Side-chain swaps in a minibinder against the ribonuclease VapC

Target sequence: MLKYMLDTCICIYTLKNRPQRVRKTFQFYHNQLCISTVTLMELIKGAEKSGNPKANMMVLEGFVARLAVLDFDSKAAVHAGQIIAELERSGLRIGAYDNQIAGHARSQGLIIVTNNVREFERVAGLRVENWVN

Starting binder, 69 residues: MDLEALSDEELEEAFELFDLAFVQIMDYFRDLPDGGEDLTEEQLEFASEAIAEYREFKREYLRVVERRQ

Here is the predicted structure of the unmutated complex.
């Protein structure tokens, strides 16, 4: 049963730093972790633009193989649009892809895991955890 | 290995060991120097095969777990 959606920031942090605490938590929750295809797109962009694209794409593929990948669907799009409108009415903005990831997680009832809690805490109806502590 | 023959405890132990071995392989490729050259074709083939084996193992593992629920 999926419970946690990793955001792009914690994925990048984990790939770059290999933090022992986060890695142990990944192992503990191994059947409960996913990413949105929005996050996958961002990670692929980063690997393709890197100095060692072949190596970084291989490392990324290995990282992703341990996760479920959820397609950003129409239910996710509805929640993302609602989030954008709600934030804009309150004079707030979060990153363009963060809106989509938040909408995806909320549409599935998933907890967002991020090391950038301030962005996602602005979203109503979304549970947020930081595993970097 | 026939995952359907394992108890629930044995199945989880097998997954944990397989996952740990996979992470060690990926760490090896990540620890290679980010110097002047990217991965060789042989390294790419080995890593690709390891990832394919991991995906197949995980697919079978999840199928067994789902069937037992």
């Amino acid at each position: 049963m999926l419970k946690y959606m990793l955001d792009t920031c914690i994925c990048i942090y984990t790939l770059k730093n290999r933090p022992q605490r986060v890695r142990k938590t990944f192992q503990f929750y191994h059947n409960q972790l996913c990413i949105s295809t929005v996050t996958l797109m961002e990670l692929i962009k980063g690997a393709e633009k890197s100095g060692n694209p072949k190596a970084n794409m291989m490392v990324l593929e290995g990282f992703v193989a341990r996760l479920a990948v959820l397609d950003f669907d129409s239910k996710a799009a509805v929640h993302a649009g609602q989030i954008i409108a709600e934030l804009e009415r309150s004079g707030l903005r979060i990153g363009a892809y963060d809106n989509q990831i938040a909408g995806h997680a909320r549409s599935q009832g998933l907890i967002i895991v991020t090391n950038n809690v301030r962005e996602f805490e602005r979203v109503a109806g979304l549970r947020v955890e930081n595993w970097v502590n | 290995m026939d995952l359907e023959a394992l108890s629930d405890e044995e199945l989880e132990e097998a997954f944990e060991l397989f996952d740990l071995a996979f992470v060690q392989i990926m760490d090896y490729f990540r620890d290679l120097p980010d110097g002047g050259e990217d991965l060789t074709e042989e390294q790419l083939e080995f890593a690709s095969e390891a990832i394919a084996e991991y995906r197949e193992f995980k697919r079978e593992y999840l199928r067994v777990v789902e069937r037992r629920q």

The site centered on a helical stretch of the target from Lys54 to Arg66, with Arg18, Arg23, Gln27 and His30 alongside. Two binder helices and their connecting loop lay against it. No binder was made or assayed; all structures and outcomes were computed. Each mutant was built from the running best and compared with it.

The first mutant changed binder arginine 30 to alanine. The arginine had hydrogen-bonded to the backbone of target Leu15 and Lys16 and lain against Lys16, Arg18 and Val59. Recognition of the target was predicted to improve, and this became the running best. Ala30 touched only target Val59, while binder Asp27 gained a backbone hydrogen bond to target Arg18. Removing a positive charge beside Arg18 probably outweighed the lost bonds.

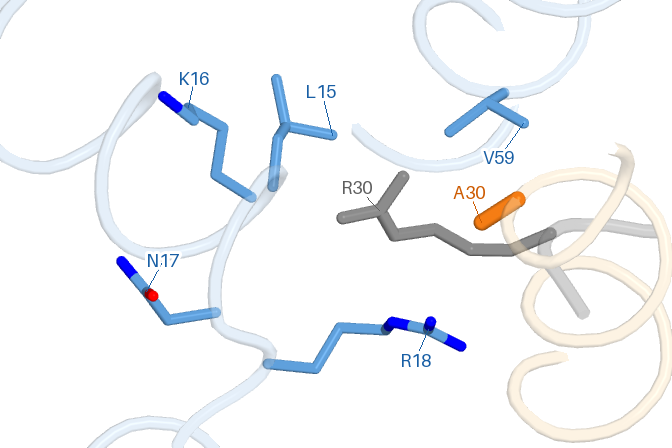
Arginine 30 to alanine near target Leu15, Lys16, Arg18 and Val59, with the old side chain gray, the new one orange and target residues blue. These views use one predicted model apiece and draw its polar contacts as dashes; the text counts only contacts that most of the models share.

Binder phenylalanine 22, which rested on target Gly62 and Arg66, was swapped to tyrosine. Predicted affinity diminished versus the running best. Tyr22 kept both contacts and hydrogen-bonded to the Gly62 backbone, but binder Asp19 lost its bond to target Gln27. The hydroxyl apparently brought no net benefit.

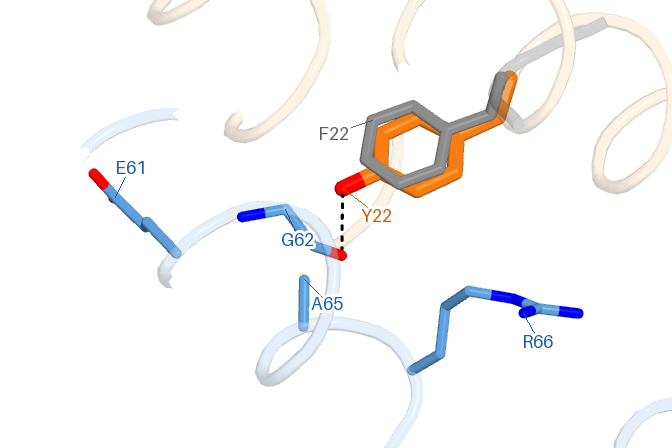
Phenylalanine 22 to tyrosine, with target Gly62 and Arg66.

The next mutant combined methionine 26 to phenylalanine with phenylalanine 29 to methionine. Binder Met26 had covered target Gly62, and Phe29 had grazed target Ala55 and Val59. The pair was an affinity-reducing change in the model. Phe26 reached target Met58 and Val59 as well, and Met29 remained peripheral, so the contacts did not explain the decline.

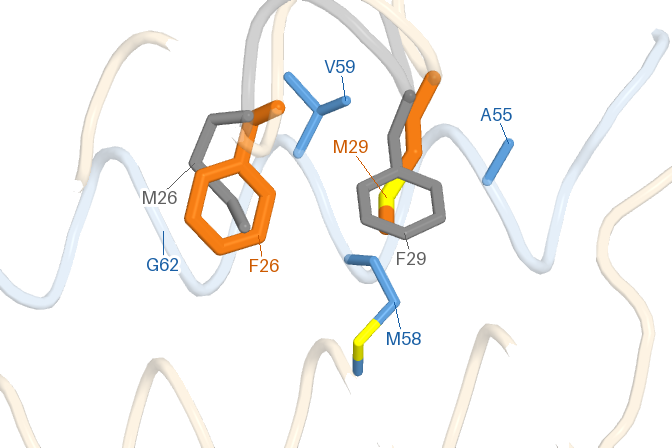
Methionine 26 to phenylalanine and phenylalanine 29 to methionine, with target Ala55, Met58, Val59 and Gly62.

Leucine 39 to tyrosine was paired with tyrosine 54 to valine. Binder Leu39 had contacted target Lys54, Ala55 and Met58, and Tyr54 had lain across target Ala65 and Arg66. This binder was predicted to engage far less tightly than the running best, and it could not be placed reliably. Crowding at the loop or loss of the ring at 54 may have been responsible.

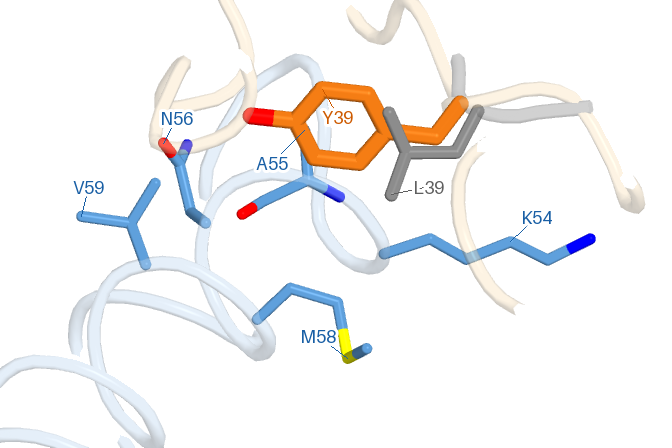
Leucine 39 to tyrosine, laid onto the earlier design's pose, with target Lys54, Ala55 and Met58.

Phenylalanine 15 to isoleucine came with aspartate 38 to asparagine. Binder Phe15 had touched target His30, while Asp38 had met target Asn52 and bonded to the backbone of Lys54 and Ala55. Recognition was expected to deteriorate. Ile15 still reached His30, but Asn38 made no lasting contact. A neutral amide may suit backbone NH groups less well than a carboxylate, although neither swap was isolated.

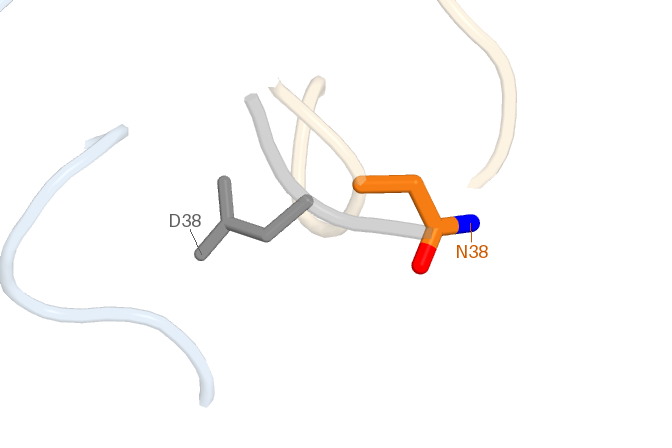
Aspartate 38 to asparagine, with the old binder laid onto the new pose and no target residue near enough to draw.

One mutant joined glutamate 16 to serine, aspartate 27 to leucine and lysine 58 to glutamate. Binder Glu16 had brushed target Gln27, Asp27 had formed salt bridges with target Arg18 and Arg23, and Lys58 had bonded to the backbone of target His30 and Arg66. Computed affinity fell sharply, and no dependable pose emerged. Leucine could not pair with the arginines, and glutamate could not donate bonds to backbone carbonyls; either loss may have mattered.

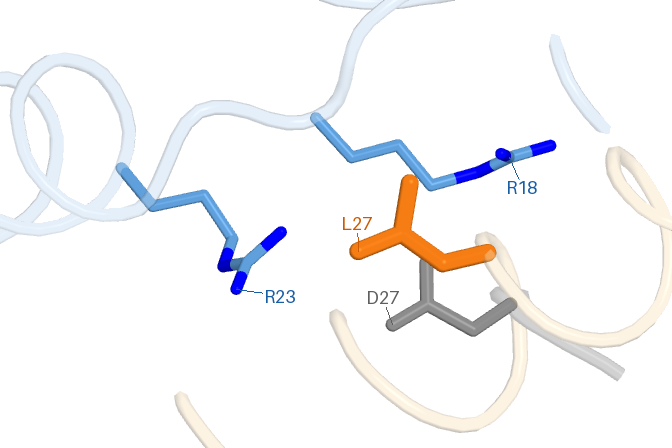
Aspartate 27 to leucine, with target Arg18 and Arg23.

Alanine 30 to phenylalanine was tried with arginine 55 to asparagine. These binder residues had touched target Val59 and Ala65, respectively. The combination was strongly affinity-reducing in the prediction. Phe30 added target Met58, Asn55 scarcely reached Ala65, and binder Asp27 lost its backbone bond to target Arg18. The ring may have pushed neighboring residues out of place.

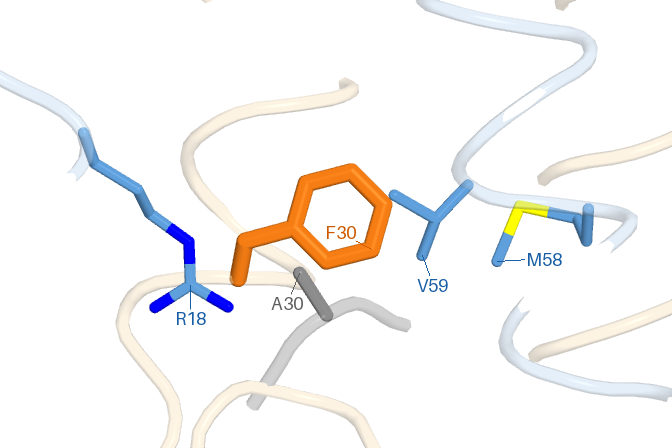
Alanine 30 to phenylalanine, with target Arg18, Met58 and Val59.

Alanine 30 to tryptophan was then combined with glycine 35 to glutamine. Binder Ala30 had sat on target Val59, and Gly35 had made a backbone bond to target Asn52. The mutant was modelled to bind less tightly than the running best. Trp30 reached target Leu15 and Arg18, but Gln35 held no steady contact and binder Asp27 again lost its backbone bond. Bulk at 30 seemed unhelpful, though losing the flexible glycine could also have contributed.

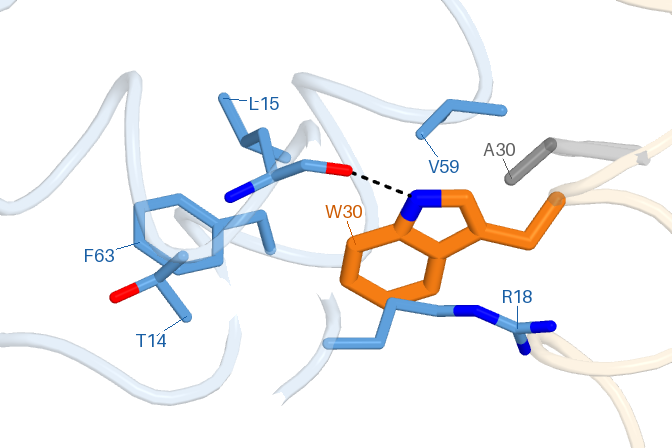
Alanine 30 to tryptophan, with target Leu15, Arg18 and Val59.

In the second helix, leucine 44 to tyrosine accompanied serine 48 to tyrosine. Binder Leu44 had leaned on target Lys54, and Ser48 had only skimmed target Met58. Predicted recognition improved, and both swaps were carried forward. Tyr44 covered target Lys54, Ala55 and Met58, Tyr48 covered Met58 and Glu61, and each hydrogen-bonded to the target backbone. Binder Met26 and Phe29 also closed on Met58. Fuller burial of that methionine plausibly outweighed the contacts lost by binder Asp38.

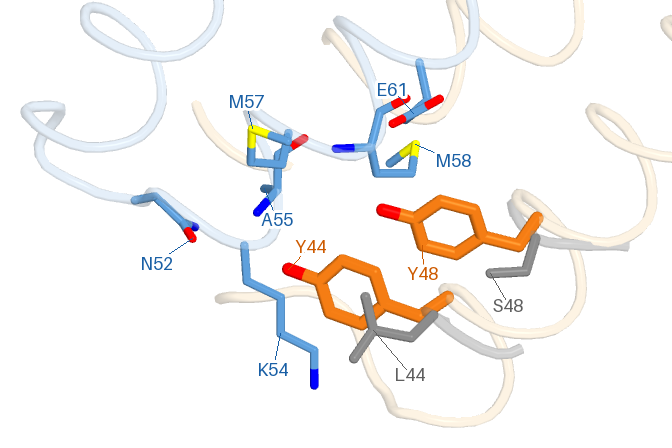
Leucine 44 to tyrosine and serine 48 to tyrosine, with target Lys54, Ala55, Met58 and Glu61.

Glutamate 41 to arginine was paired with arginine 55 to asparagine. Binder Glu41 had formed a salt bridge with target Lys54, and Arg55 had bridged to target Glu61 while resting on Ala65. Affinity was computed to diminish. Arg41 found no stable partner and Asn55 barely met Ala65, so the loss of both charge pairs was a likely cause.

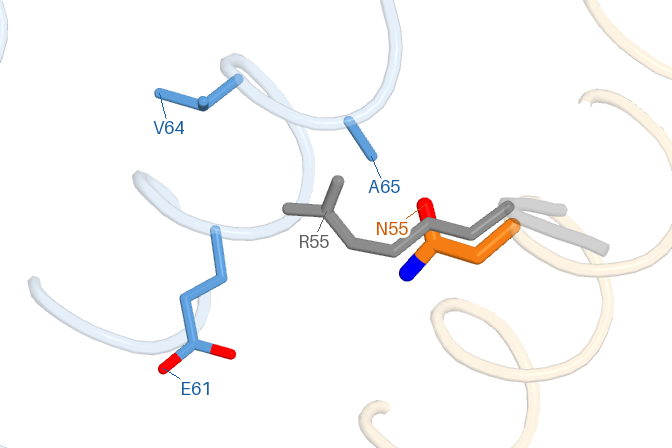
Arginine 55 to asparagine, with target Glu61, Val64 and Ala65.

Phenylalanine 29 to glutamate went with arginine 55 to tyrosine. Binder Phe29 had lain against target Met58, and Arg55 against target Glu61 and Ala65. The model made this a strongly affinity-reducing change and left the pose uncertain. A charge beside the nonpolar Met58 was probably costly, as the broken salt bridge may have been.

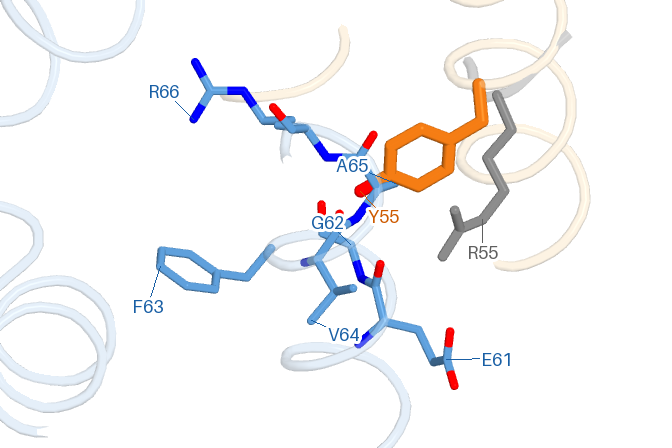
Arginine 55 to tyrosine, laid onto the earlier design's pose, with target Glu61 and Ala65.

Alanine 47 to aspartate was combined with isoleucine 51 to glutamine. Binder Ala47 had faced target Met58, and Ile51 target Glu61 and Gly62. This binder was expected to engage far less tightly than the running best, with no trustworthy placement. Both swaps put polar groups into the nonpolar middle of the interface, where shedding water would presumably go uncompensated.

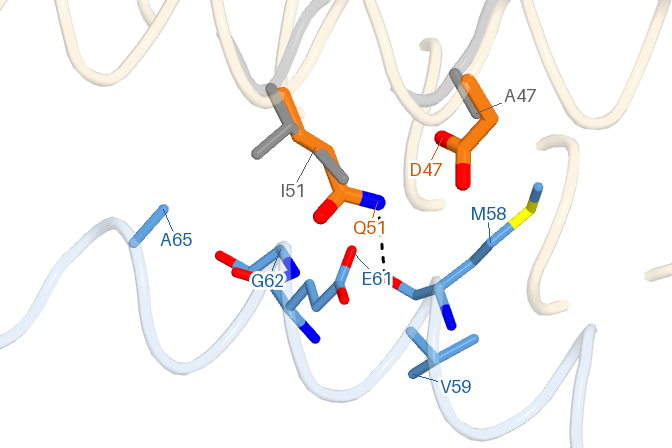
Alanine 47 to aspartate and isoleucine 51 to glutamine, with target Met58, Glu61 and Gly62.

Another mutant carried phenylalanine 15 to tyrosine, leucine 20 to serine and proline 33 to valine. Binder Phe15 had touched target His30, Leu20 had grazed target Gln27, and Pro33 had lacked a steady contact. Recognition was predicted to improve, and this became the running best. Tyr15 stayed on His30, Ser20 hydrogen-bonded to Gln27, Val33 met target Ala55, and binder Asp34 gained a salt bridge to target Arg18. Any of these additions could have helped.

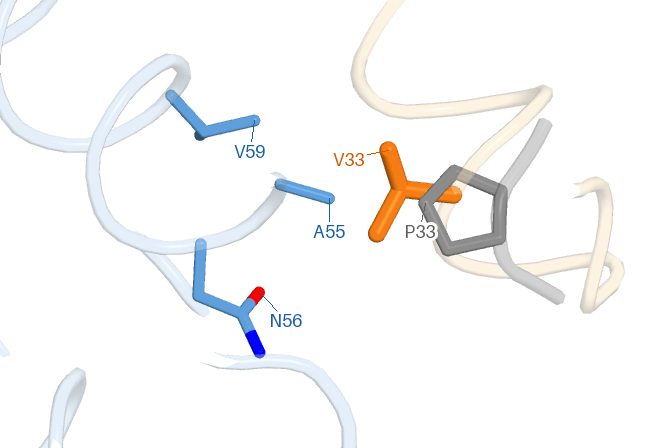
Proline 33 to valine, with target Ala55, Asn56 and Val59.

Binder tyrosine 61, which lay against target His30, was swapped to histidine. Predicted affinity was roughly retained, and the running best stood. His61 only brushed target His30 and Asn31, while binder Lys58 traded its backbone bonds for one to Asn31. This edge appeared able to rearrange at little cost.

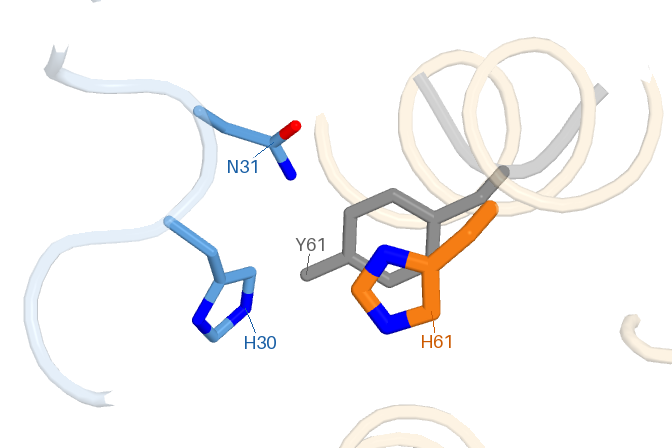
Tyrosine 61 to histidine, with target His30 and Asn31.

Binder tyrosine 44, which covered target Lys54, Ala55 and Met58 and bonded to the Ala55 backbone, was swapped to methionine. The change was computed to be about affinity-neutral and was not kept. Met44 covered the same residues without the hydrogen bond, and the salt bridge from binder Glu41 lapsed. Nonpolar coverage seemed to matter more than the hydroxyl.

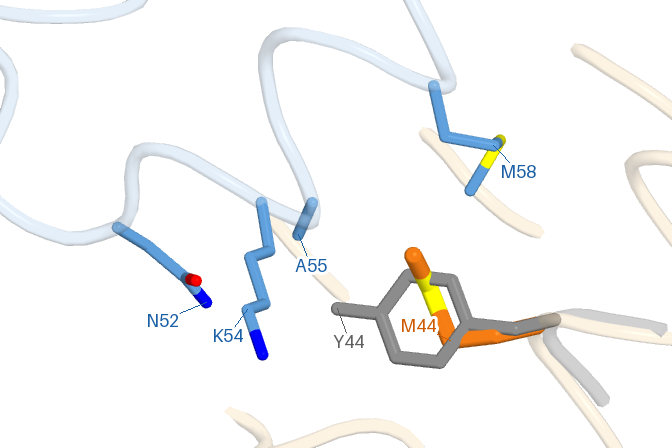
Tyrosine 44 to methionine, with target Lys54, Ala55 and Met58.

Tyrosine 54 to phenylalanine, lysine 58 to arginine and tyrosine 61 to histidine were made together. In the binder, Tyr54 had contacted target Ala65 and Arg66, Lys58 the backbone of target His30 and Arg66, and Tyr61 target His30. The mutant was predicted to bind about as tightly as the running best, which stayed. Phe54 preserved the tyrosine's contacts, Arg58 lay on target Arg66 and Leu67, and His61 bonded to target Asn31. The ring at 54 apparently sufficed.

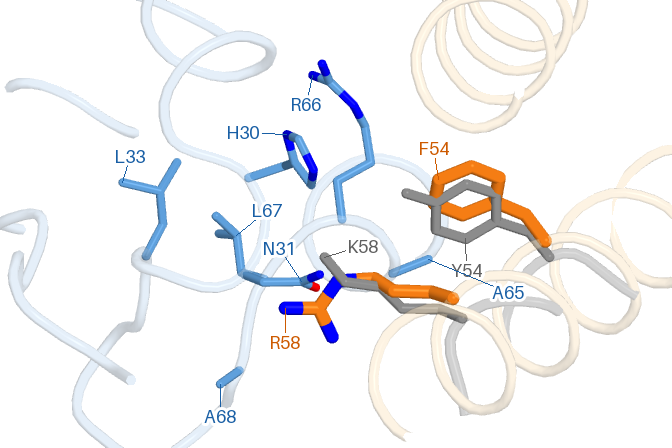
Tyrosine 54 to phenylalanine and lysine 58 to arginine, with target His30, Ala65, Arg66 and Leu67.

Glutamate 12 to lysine, tyrosine 48 to leucine and arginine 55 to glutamate formed the next mutant. Binder Glu12 had hydrogen-bonded to target His30, Tyr48 had covered target Met58 and Glu61, and Arg55 had touched target Ala65. Modelled recognition deteriorated. Lys12 made no persistent contact, Leu48 hardly reached the surface, and Glu55 put a negative charge near Glu61. Each could have contributed.

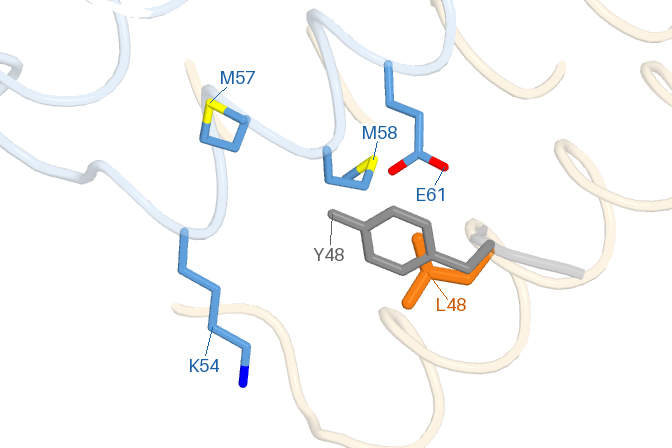
Tyrosine 48 to leucine, with target Met58 and Glu61.

Valine 23 to leucine was paired with glutamate 41 to aspartate. Binder Val23 had rested on target Arg66, and Glu41 had bridged to target Lys54. Expected affinity was essentially retained, and neither swap was adopted. Leu23 kept its contact, while the shorter Asp41 barely reached Lys54, suggesting that this salt bridge contributed little.

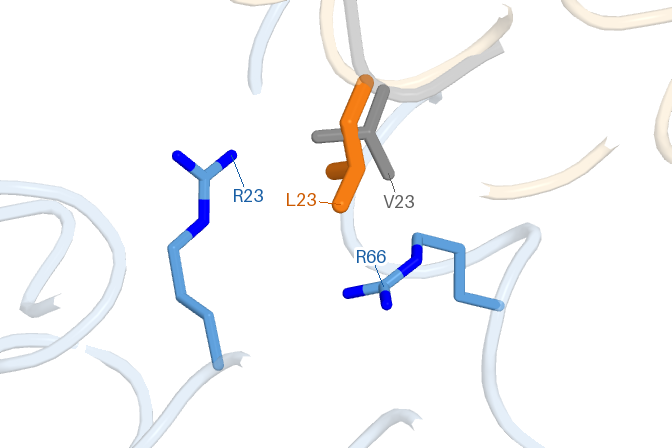
Valine 23 to leucine, with target Arg23 and Arg66.

Phenylalanine 22 to tyrosine was combined with valine 23 to leucine and lysine 58 to arginine. Binder Phe22 had contacted target Gly62 and Arg66, Val23 target Arg66, and Lys58 the backbone of target His30 and Arg66. The set was about affinity-neutral in the prediction and was not kept. Tyr22 again bonded to the Gly62 backbone, Leu23 stayed on Arg66, and Arg58 kept the His30 bond and reached target Leu67. The contacts did not show why Tyr22 was tolerated here but not earlier.

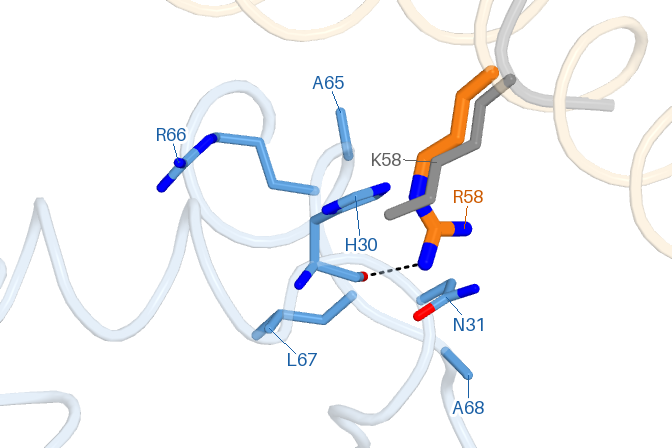
Lysine 58 to arginine, with target His30, Arg66 and Leu67.

The overall best carried Tyr15, Ser20, Ala30, Val33, Tyr44 and Tyr48. It was predicted to bind far better than the starting design, with a confidently modelled interface.

Final binder: MDLEALSDEELEEAYELFDSAFVQIMDYFADLVDGGEDLTEEQYEFAYEAIAEYREFKREYLRVVERRQ

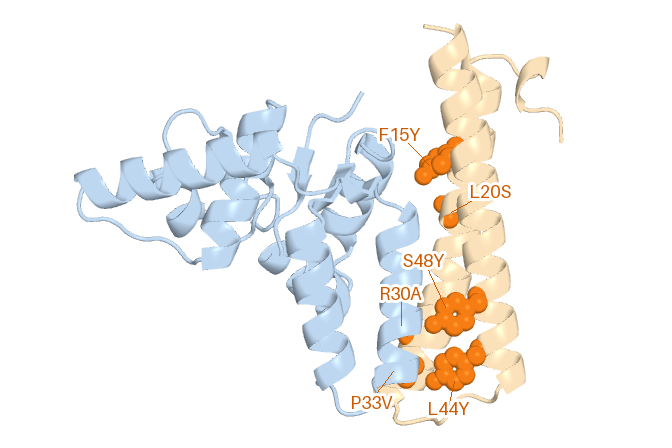
The final complex, with the target pale blue, the binder pale orange and side chains that differ from the start as orange spheres.

The predictions favored a nonpolar center around target Met58 and Gly62, supplied by binder Phe22, Met26, Phe29, Ala47 and Ile51 and extended by tyrosine or methionine at 44 and tyrosine at 48. They favored an aromatic ring at binder 54 over target Ala65 and Arg66, and a small residue at 30 against target Val59. Around this center, the preferred designs placed binder Asp27, Asp31 and Asp34 against target Arg18, Asp19 against target Arg66, and Ser20 against target Gln27. They kept arginine at binder 55 and accepted lysine or arginine at 58, while positions 23 and 61 tolerated conservative swaps.

The predictions disfavored arginine or large rings at binder 30, polar or charged groups at 29, 47 and 51, removal of Asp27, and acids at 55 or 58. Most of these preferences were inferred from combined swaps, so they were less certain than the benefit of replacing Arg30 with alanine.